# VRR-NUC domain-containing protein (Hyphomicrobiales): nanobody mutation notes

Target: VRR-NUC domain-containing protein, from Hyphomicrobiales (possibly one domain of it): MERTKETDIQRAICDYLALKGYFFWRQNTGGMFREGRYFSLPKYSMRGIPDIILIKGGRFIGIEVKNKTGKLSPHQADFARECVKNGGDYIVAKSIDDVQAAGL

Starting nanobody, numbered sequentially along the chain shown: QVQLQESGGGLVQPGGSLRLSCSASGSTVSLLAMGWYRQALGKQRELVANIQFQDLTIYIDSVKGRFTISRDNAKNMVYLQMNSLKPEDTAVYFCNARALGPGGGNPISEYWGQGTQVTVSS

Here is the predicted structure of the unmutated complex.
């Protein structure tokens, strides 16, 4: 099997979460570059927001999707710290197995 | 139902070390997060360190570099190694755990230990 791209892993995780009846959505978190110019995020936008956001029992649960070799960026690490500090949870998922191991 | 038991607290001189342990017993469900909070006399309980089931660790700034959280998921244990202790670290330390409950129909559960006293005094 060829190495799996993060977008394929993300889709598989989302399909699993949907099958299990969770409330979640995919989050667009980046600035963009187009027409030779970089467009930064708007004021009060948050960097490092997880690829998948899940709400359960009133709690924010962030799911950051990574391929086998992926690591958190500094912005993602900062988000994870603030998320947990403020009562949320943060999961790094490289497969459905990681999501299940977290108890989802 | 999960029950948390802390151990390892005590009296220590400034610059000393202590290792706190917390065991989780009861239900077989996976614990997403385990962590340590502390409450000094007359103050609100505050986060000290948290570890997610995949060993992602988070520390408040005042303990970063001095405290190390670790967990053994197979035994449902979490540990807090506290080095270079300061008088301002004096507090009751509480173990915390969170279980997500599989599927959309099962509630999240949060568990607290009874606390263990850490006193740093010359």
């Amino acid at each position: 099997m060829e190495r799996t791209k993060e977008t394929d892993i993300q889709r598989a995780i989302c399909d699993y979460l949907a099958l299990k009846g969770y409330f979640f959505w995919r989050q667009n978190t980046g600035g963009m570059f187009r027409e030779g110019r970089y467009f930064s995020l708007p004021k009060y936008s948050m960097r490092g927001i997880p690829d998948i956001i899940l709400i359960k029992g009133g709690r924010f649960i962030g799911i950051e999707v990574k391929n086998k070799t992926g690591k958190l960026s500094p912005h993602q690490a900062d988000f994870a710290r603030e998320c947990v500090k403020n009562g949320g949870d943060y999961i790094v998922a490289k497969s459905i197995d990681d999501v299940q191991a977290a108890g989802l | 139902q999960v029950q948390l038991q802390e151990s390892g607290g005590g009296l220590v001189q400034p610059g000393g070390s202590l290792r706190l342990s917390c065991s989780a017993s009861g239900s077989t469900v996976s614990l997403l997060a385990m962590g340590w909070y502390r409450q000094a006399l007359g103050k609100q309980r505050e986060l000290v360190a948290n570890i997610q089931f995949q060993d992602l660790t988070i520390y408040i700034d005042s303990v970063k570099g001095r405290f190390t959280i670790s967990r053994d998921n197979a035994k449902n244990m979490v540990y807090l190694q506290m080095n270079s202790l300061k008088p301002e670290d004096t507090a009751v330390y509480f173990c915390n755990a969170r279980a997500l409950g599989p599927g959309g129909g099962n509630p999240i559960s949060e568990y607290w230990g009874q606390g263990t006293q850490v006193t740093v005094s010359s």

Everything below is computed, not measured: the structures are models, and each binding outcome is a prediction based on how a model judged the interface.

## R98L

The first mutant changed R98, in CDR3 of the binder. In the parent sequence, this arginine formed a salt bridge with the target's D89 and lay against both D89 and R59, the latter a like charge close by. The mutation put an uncharged leucine there.

As a result of R98L, predicted affinity toward the target was lost, by a large margin. The model found no settled placement for the mutant, so its new contacts can't be read. The likely reason is charge: leucine cannot pair with the acidic D89. The parent sequence stayed as it was.

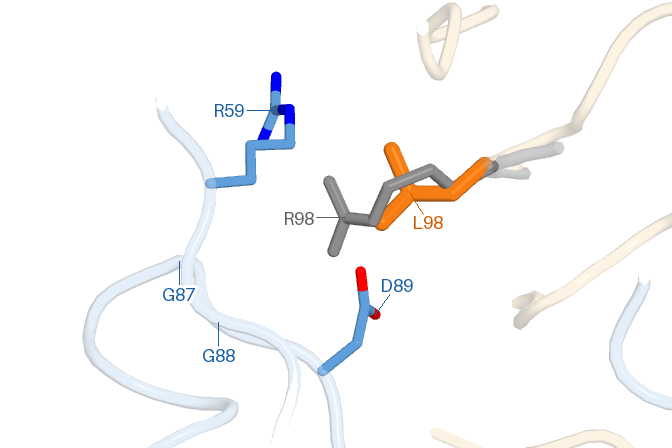
Close-up of R98L laid onto the parent's pose, with the old side chain in gray, the new one in orange and target residues R59, G87, G88 and D89 in blue. Each close-up shows one of several predicted models, with close polar atoms joined by dashes; the description keeps to bonds found in a majority of the models.

## S30N

S30 sits in CDR1 of the binder, where its side chain hydrogen-bonded to the backbone of the target's A101. The mutation swapped it for asparagine, which is also polar but larger.

Probably, S30N left the binder binding the target just as tightly. N30 lost the hydrogen bond and only grazed the target's A102 and G103. That bond was probably worth little to the predicted binding. The mutation was not carried forward.

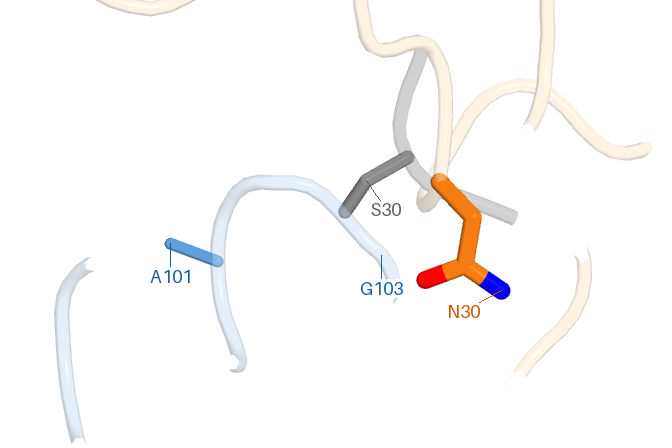
Close-up of S30N beside target residues A101 and G103.

## F53Y with Y59F

This mutant carried two CDR2 mutations that exchanged one aromatic residue for another. F53 packed against the target's I91, A101 and A102, while Y59 made only slight contact with the target's R81. F53Y added a hydroxyl group and Y59F removed one.

For this binder, the pair was predicted to be binding-neutral. Y53 kept its packing on A101 but gave up I91 and A102, and F59 still just skimmed R81. Both rings stayed aromatic, which may be why little changed, though two mutations made together could also mask each other. The parent sequence stood.

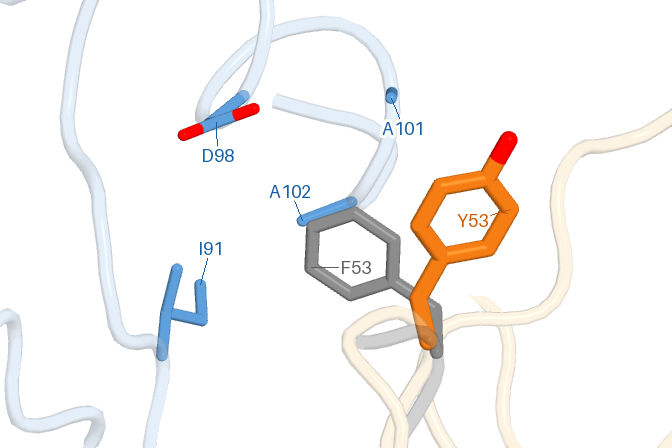
Close-up of F53Y beside target residues I91, D98, A101 and A102.

## Q52M

Q52, in CDR2, rested on the target's V84, and its side chain hydrogen-bonded to the backbone of Y90. Methionine is of similar size but largely nonpolar.

For the Q52M variant, binding to the target probably deteriorated, by a plain margin. The model did not settle on a placement, so there are no reliable new contacts to compare. One possible reason is that a greasy side chain suits this spot less well than a polar one. The parent sequence kept its glutamine.

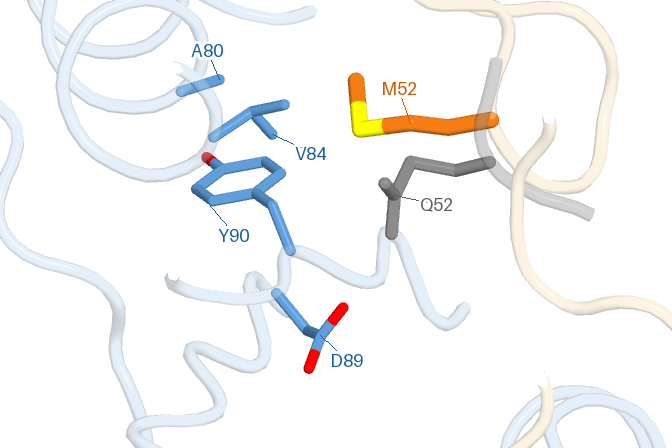
Close-up of Q52M beside target residues A80, V84, D89 and Y90.

## G104P with N106A

Two CDR3 mutations came together here. G104 shared a backbone-to-backbone hydrogen bond with the target's K20, and N106 used its own backbone to hydrogen-bond to the target's K56. Proline replaced the glycine and alanine replaced the asparagine.

I'd call G104P with N106A a predicted winner for binding the target, by a plain margin. P104 gave up the bond to K20 but packed against K20, G21 and Y22, while A106 kept its backbone bond to K56. The added nonpolar surface at 104 may have helped, but this mutant cannot separate the two contributions. Both mutations were carried forward into a new parent sequence.

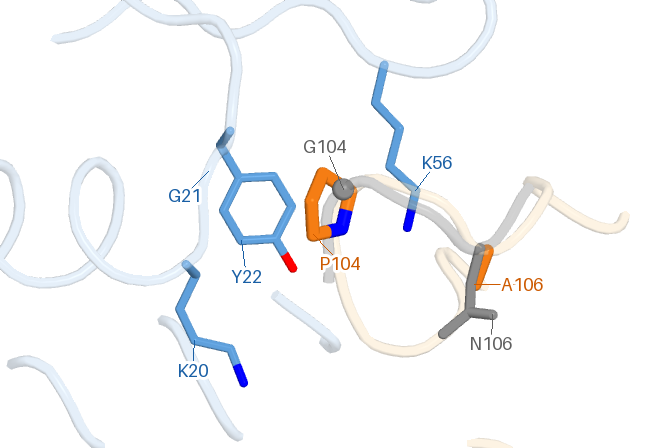
Close-up of G104P and N106A beside target residues K20, G21, Y22 and K56.

## G103E with P104Y

The next mutant changed two neighbors in CDR3. The binder's G103 made backbone hydrogen bonds to the target's Y22 and K56, and P104 packed on K20, G21 and Y22. Glutamate brought a negative charge to the first position, and tyrosine a large aromatic ring to the second.

The G103E and P104Y variant was predicted to engage the target far less strongly than the parent sequence did. Y104 still covered K20, G21 and Y22, and its side chain also hydrogen-bonded to their backbones, but E103 held no steady contact. Elsewhere, the binder's L100 moved its packing from I61 to K56 and lost a backbone bond to K56, R98 no longer packed on R59, and I108 picked up I61. The extra contacts at 104 evidently did not make up for the rest, and which mutation did the damage is unresolved. Neither was kept.

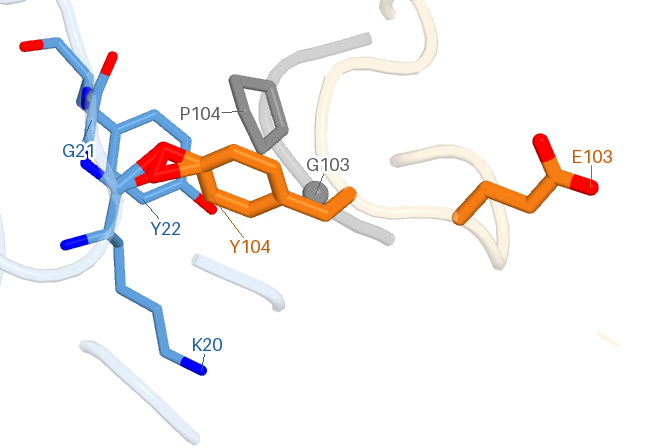
Close-up of P104Y and G103E, with the old binder laid onto the new pose, beside target residues K20, G21 and Y22.

## A33N

A33 lies in CDR1 and only skimmed the target's D89. Asparagine offered a polar side chain at the same place.

As a result of A33N, predicted affinity toward the target was neither gained nor lost. N33 did hydrogen-bond to D89. Further off, L56 gained packing on L72 and R98 gained a side-chain bond to the backbone of G87, while Q52 lost its packing on V84 and L100 lost its backbone bond to K56. The gains and losses may simply have balanced. The parent sequence was unchanged.

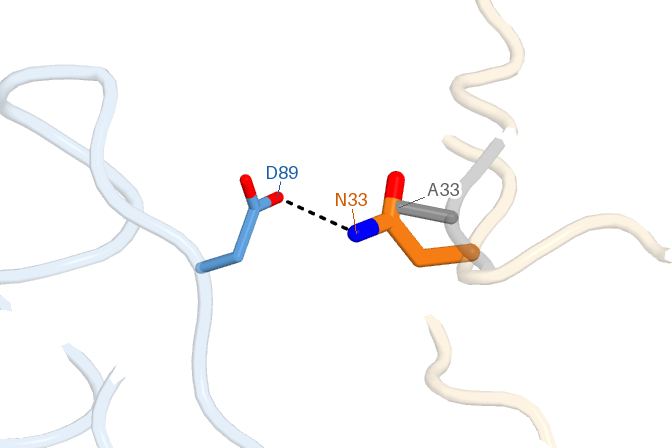
Close-up of A33N beside target residue D89.

## I108N

I108, near the end of CDR3, lay against the target's K56 and R59, both positively charged. The mutation replaced this nonpolar side chain with polar asparagine.

Probably, I108N left the binder binding the target more tightly, by a plain margin. The side chain of N108 hydrogen-bonded both to the backbone of K56 and to K56 itself. Around it, L56 gained L72, R98 gained a bond to the backbone of G87, F53 exchanged A101 for D89, and L32 let go of D89 and I91. A polar side chain probably suits this charged patch better than isoleucine did. I108N joined the parent sequence.

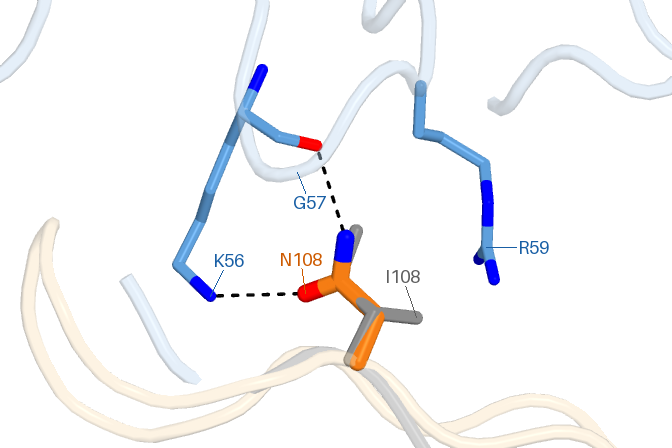
Close-up of I108N beside target residues K56, G57 and R59.

## N108Y

The same CDR3 position was then changed again. N108 held the target's K56 through side-chain hydrogen bonds, to its backbone and to the residue itself. Tyrosine is much larger and aromatic, though it can still form a hydrogen bond.

For this binder, N108Y was predicted to hinder binding, by a plain margin. Y108 packed on R59, I61 and D89 and hydrogen-bonded to D89, but the bonds to K56 were gone. L32 recovered D89 and I91, F53 moved from D89 back to A101, and R98 stopped packing on R59. Broader packing did not seem to repay the lost polar contacts with K56. Asparagine stayed in the parent sequence.

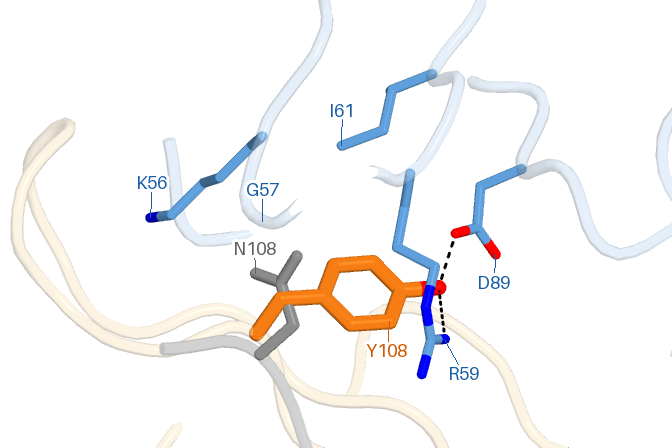
Close-up of N108Y beside target residues K56, G57, R59, I61 and D89.

## Q54L with P102A

This mutant paired a CDR2 mutation with one in CDR3. Q54 packed against the target's acidic D98, and P102 lightly touched the target's Y22 and G103. Leucine removed the polar group at 54, and alanine trimmed the side chain at 102.

For the Q54L and P102A variant, binding to the target probably deteriorated, by a large margin. L54 still packed on D98, and the binder's A102 made a backbone hydrogen bond to R59. The binder's D61 gained a salt bridge with R81, and L100 reached D89 and I91. Against that, L56 lost L72, R98 lost its bond to the backbone of G87, and G103 lost its backbone bond to K56. A nonpolar side chain beside D98 may be a poor match, but the pair alone cannot show that. Neither mutation was carried forward.

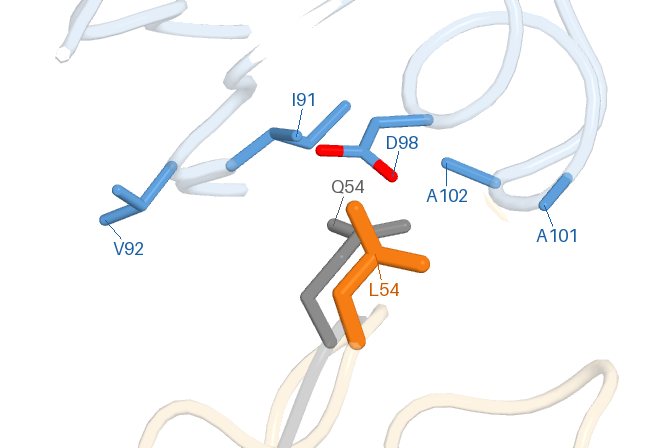
Close-up of Q54L beside target residues I91, V92, D98, A101 and A102.

## P102A

Here the CDR3 mutation was made by itself. In the parent sequence, P102 had only a light touch on the target's Y22 and G103.

I'd call P102A neutral for binding the target, as predicted. The binder's A102 formed a backbone-to-backbone hydrogen bond with the target's G103, with no visible benefit. Since this mutation alone cost nothing, the large predicted loss of the previous mutant most likely came from Q54L, or from the two in combination. The parent sequence kept its proline.

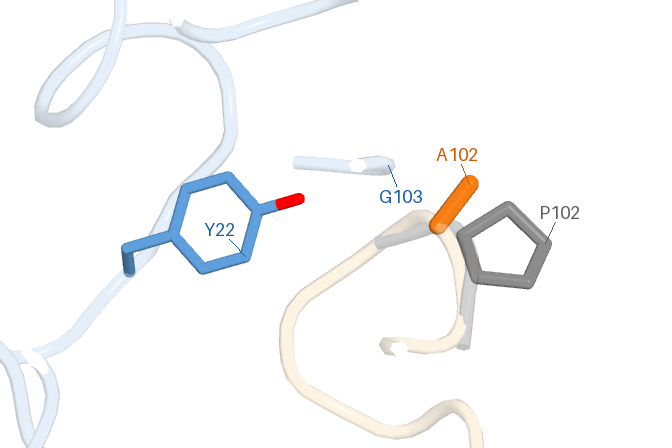
Close-up of P102A beside target residues Y22 and G103.

## Q52W

Q52 in CDR2 still lay against the target's V84 and hydrogen-bonded through its side chain to the backbone of Y90. Tryptophan brought a far larger aromatic side chain.

The Q52W variant was predicted to engage the target far less strongly than the parent sequence did. Yet W52 packed on both V84 and Y90 and kept the hydrogen bond to the backbone of Y90. Nearby, L32 gained D89 and A102, Q54 traded D98 for a bond to the backbone of V92, F53 lost D89 and I58 lost V84. The local contacts don't explain so large a drop, though the sheer size of tryptophan may have disturbed its neighbors. Q52 remained.

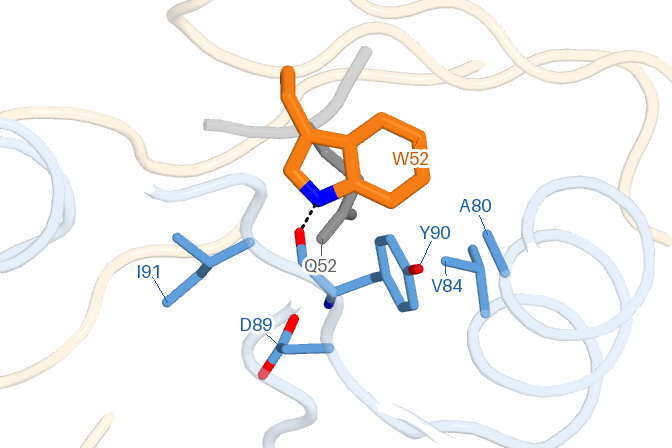
Close-up of Q52W beside target residues A80, V84, D89, Y90 and I91.

## A106T

A106, in CDR3, met the target through its backbone, which hydrogen-bonded to K56. Threonine added some bulk and a hydroxyl group.

As a result of A106T, predicted affinity toward the target was neither gained nor lost. T106 made the same backbone bond to K56, and its side chain found no contact of its own. That probably explains the lack of change. Alanine stayed in the parent sequence.

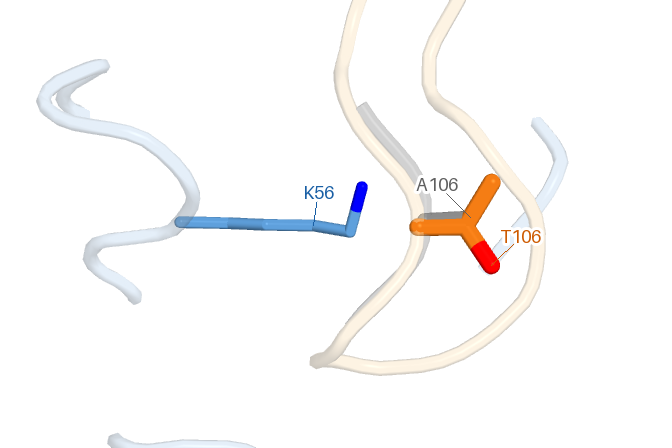
Close-up of A106T beside target residue K56.

## G101P

G101 is another CDR3 residue whose backbone hydrogen-bonded to the target's K56. Proline is bulkier than glycine.

Probably, G101P left the binder binding the target far less tightly. P101 kept the bond to K56 and even packed on G57 and R59. Elsewhere, L32 gained D89 and I91 and F53 exchanged D89 for D98, but L100 lost I61 and the binder's G103 lost its backbone bond to K56. The added bulk may have cost the neighboring loop residues their contacts. The glycine was retained.

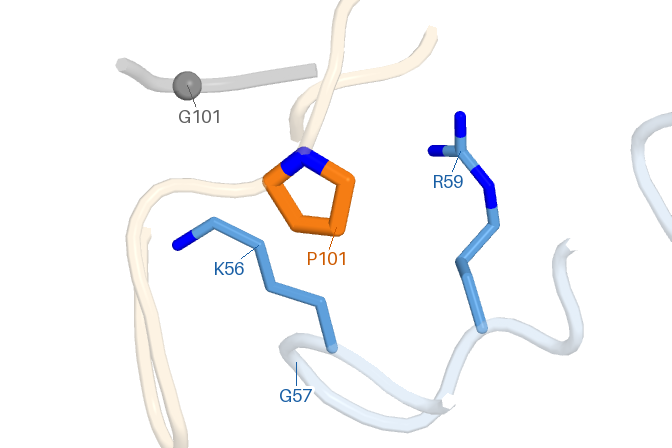
Close-up of G101P, with the old binder laid onto the new pose, beside target residues K56, G57 and R59.

## F53A with P102A

This mutant trimmed one side chain in CDR2 and one in CDR3. F53 packed on the target's D89, I91 and A102, while P102 just brushed Y22 and G103. Both became alanine.

For this binder, F53A with P102A was predicted to be binding-neutral. A53 kept only the target's A102, and the new alanine at 102 held no steady contact. Meanwhile, the binder's L32 gained packing on D89, I91 and A102. That leucine may have covered much of the surface the phenylalanine left open. The parent sequence was not altered.

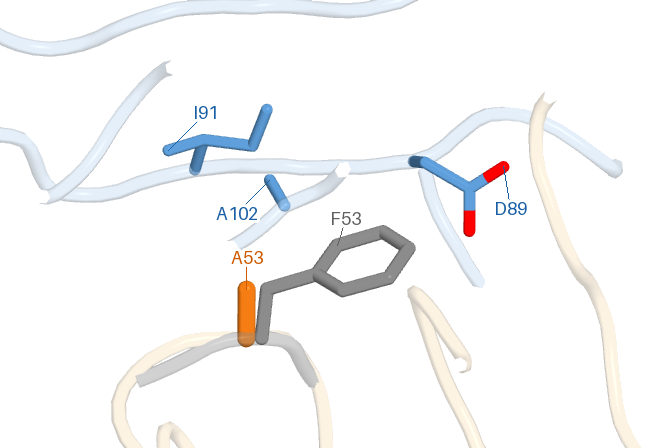
Close-up of F53A beside target residues D89, I91 and A102.

## Q52D

Position 52 in CDR2 came up once more, with glutamine still packing on the target's V84 and bonding to the backbone of Y90. Aspartate is shorter and negatively charged.

For the Q52D variant, binding to the target probably improved, by a plain margin. D52 itself did little more than touch Y90. L32 gained D89, I91 and A102, while F53 lost D89, Q54 lost D98 and the binder's G103 lost its backbone bond to K56. The contacts at 52 don't explain the gain, and L32 had made similar gains in mutants that fared worse. Q52D was carried forward all the same.

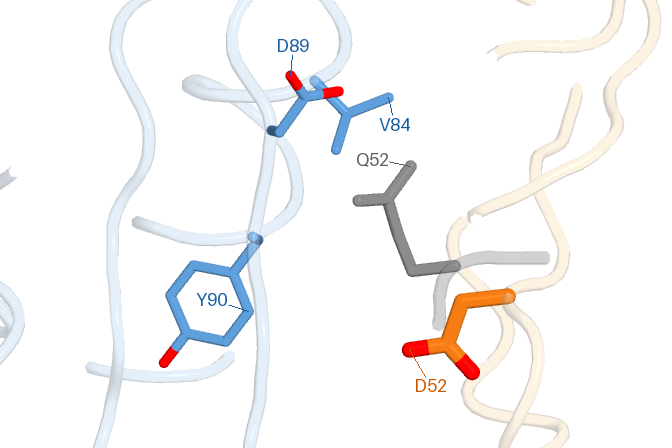
Close-up of Q52D beside target residues V84, D89 and Y90.

## G103F

In the new parent sequence, the binder's G103, in CDR3, made a backbone hydrogen bond to the target's Y22. Phenylalanine added a large aromatic side chain.

I'd call G103F neutral for binding the target, as predicted. The backbone of F103 bonded to K56 instead of Y22, and R98 lost its side-chain bond to the backbone of G88. The ring itself made no steady contact, which may be why the added size brought no gain. Glycine stayed.

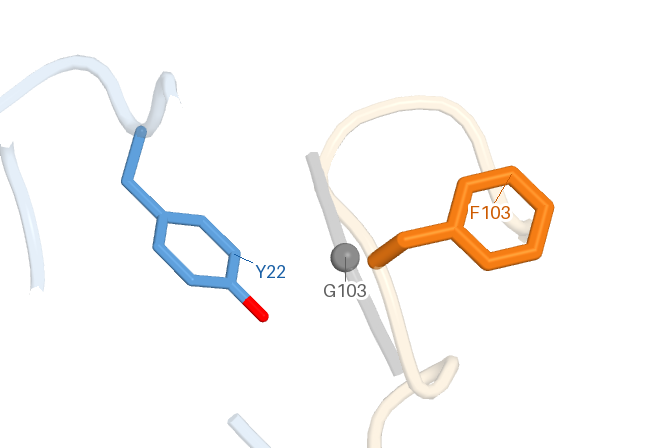
Close-up of G103F beside target residue Y22.

## E110D

E110, at the end of CDR3, had formed a salt bridge with the target's R59 in the starting design, but held no steady contact in the current parent sequence. Aspartate keeps the negative charge on a shorter side chain.

The E110D variant was predicted to engage the target as strongly as the parent sequence did. D110 formed a salt bridge with R59, yet this brought no predicted gain, so the pairing probably adds little here. The glutamate was left in place.

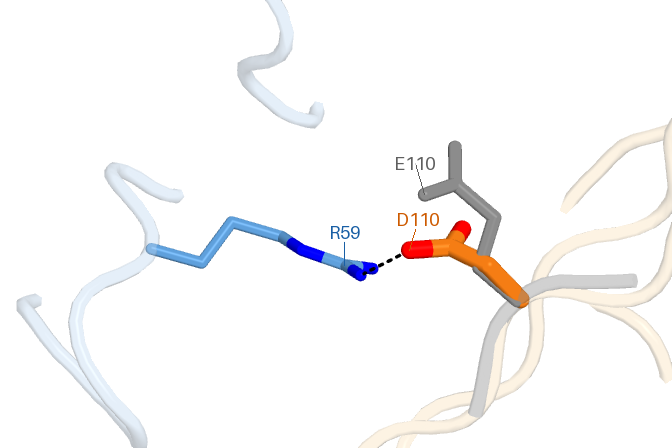
Close-up of E110D beside target residue R59.

## L100N

L100, in the middle of CDR3, packed against the target's I61, G103 and L104. Asparagine is similar in size but polar.

As a result of L100N, predicted affinity toward the target was lost, by a plain margin. N100 hydrogen-bonded to the backbone of the target's A102 and still packed on G103 and L104, but it let go of I61. The binder's G103 regained a backbone bond to K56, while R98 lost its bond to the backbone of G88. A polar side chain is probably a poor partner for the nonpolar I61 and L104. Leucine remained.

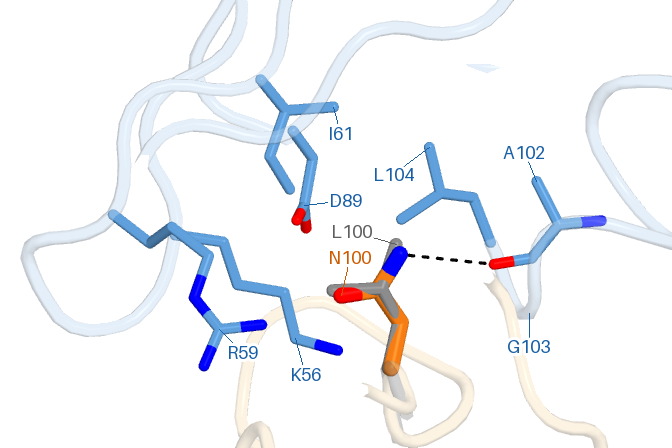
Close-up of L100N beside target residues K56, R59, I61, D89, A102, G103 and L104.

## The best sequence

The best design overall was the parent sequence left standing after L100N. It carries Q52D, G104P, N106A and I108N, and its predicted binding is far better than that of the starting nanobody.

Best nanobody: QVQLQESGGGLVQPGGSLRLSCSASGSTVSLLAMGWYRQALGKQRELVANIDFQDLTIYIDSVKGRFTISRDNAKNMVYLQMNSLKPEDTAVYFCNARALGPGPGAPNSEYWGQGTQVTVSS

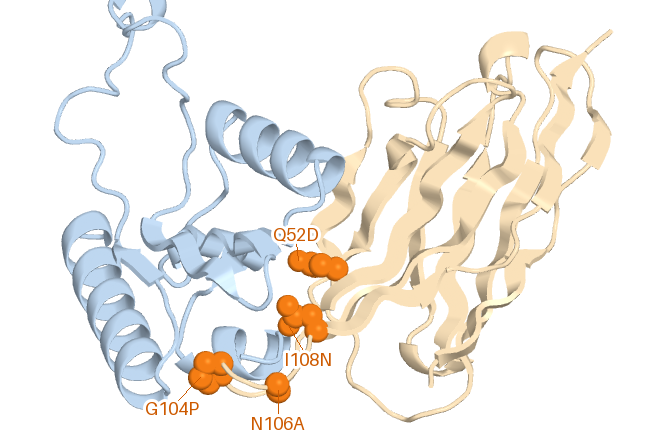
The whole final complex, with the target in pale blue, the binder in pale orange, and the side chains that differ from the start (D52, P104, A106 and N108) as orange spheres.

## What this target wants from a binder

The predictions favor a CDR3 that combines one positive charge, one greasy contact and one polar contact. Arginine at 98 pairs with the target's D89, and losing it was very costly. Leucine at 100 sits against I61 and L104, where a polar replacement did worse. Asparagine at 108 bonds to K56 and was favored over both isoleucine and tyrosine.

Between them, small residues are the safer choice at 101, where proline was strongly disfavored. Position 103 tolerated phenylalanine, and the poor result with glutamate there is tangled up with P104Y. Proline at 104 covers K20, G21 and Y22, but its gain arrived together with N106A. Position 106 seems to work through its backbone and accepted threonine.

In CDR2, position 52 favored aspartate over glutamine, and the larger or greasier methionine and tryptophan are best avoided, although the contacts don't fully say why. Glutamine at 54 looks worth keeping, since leucine is the likelier culprit in a poor pair. Position 53 tolerated tyrosine and alanine, each tested alongside a second mutation.

Changes at 30, 33, 102 and 110 made little predicted difference, even when they added a hydrogen bond or a salt bridge. L32, L47, N50, L56 and I58 also line the modelled interface, mostly through nonpolar packing, but none was mutated, so their importance remains open. The broader lesson is that a new contact is no guarantee of better predicted binding: it has to suit its surroundings without costing its neighbors theirs.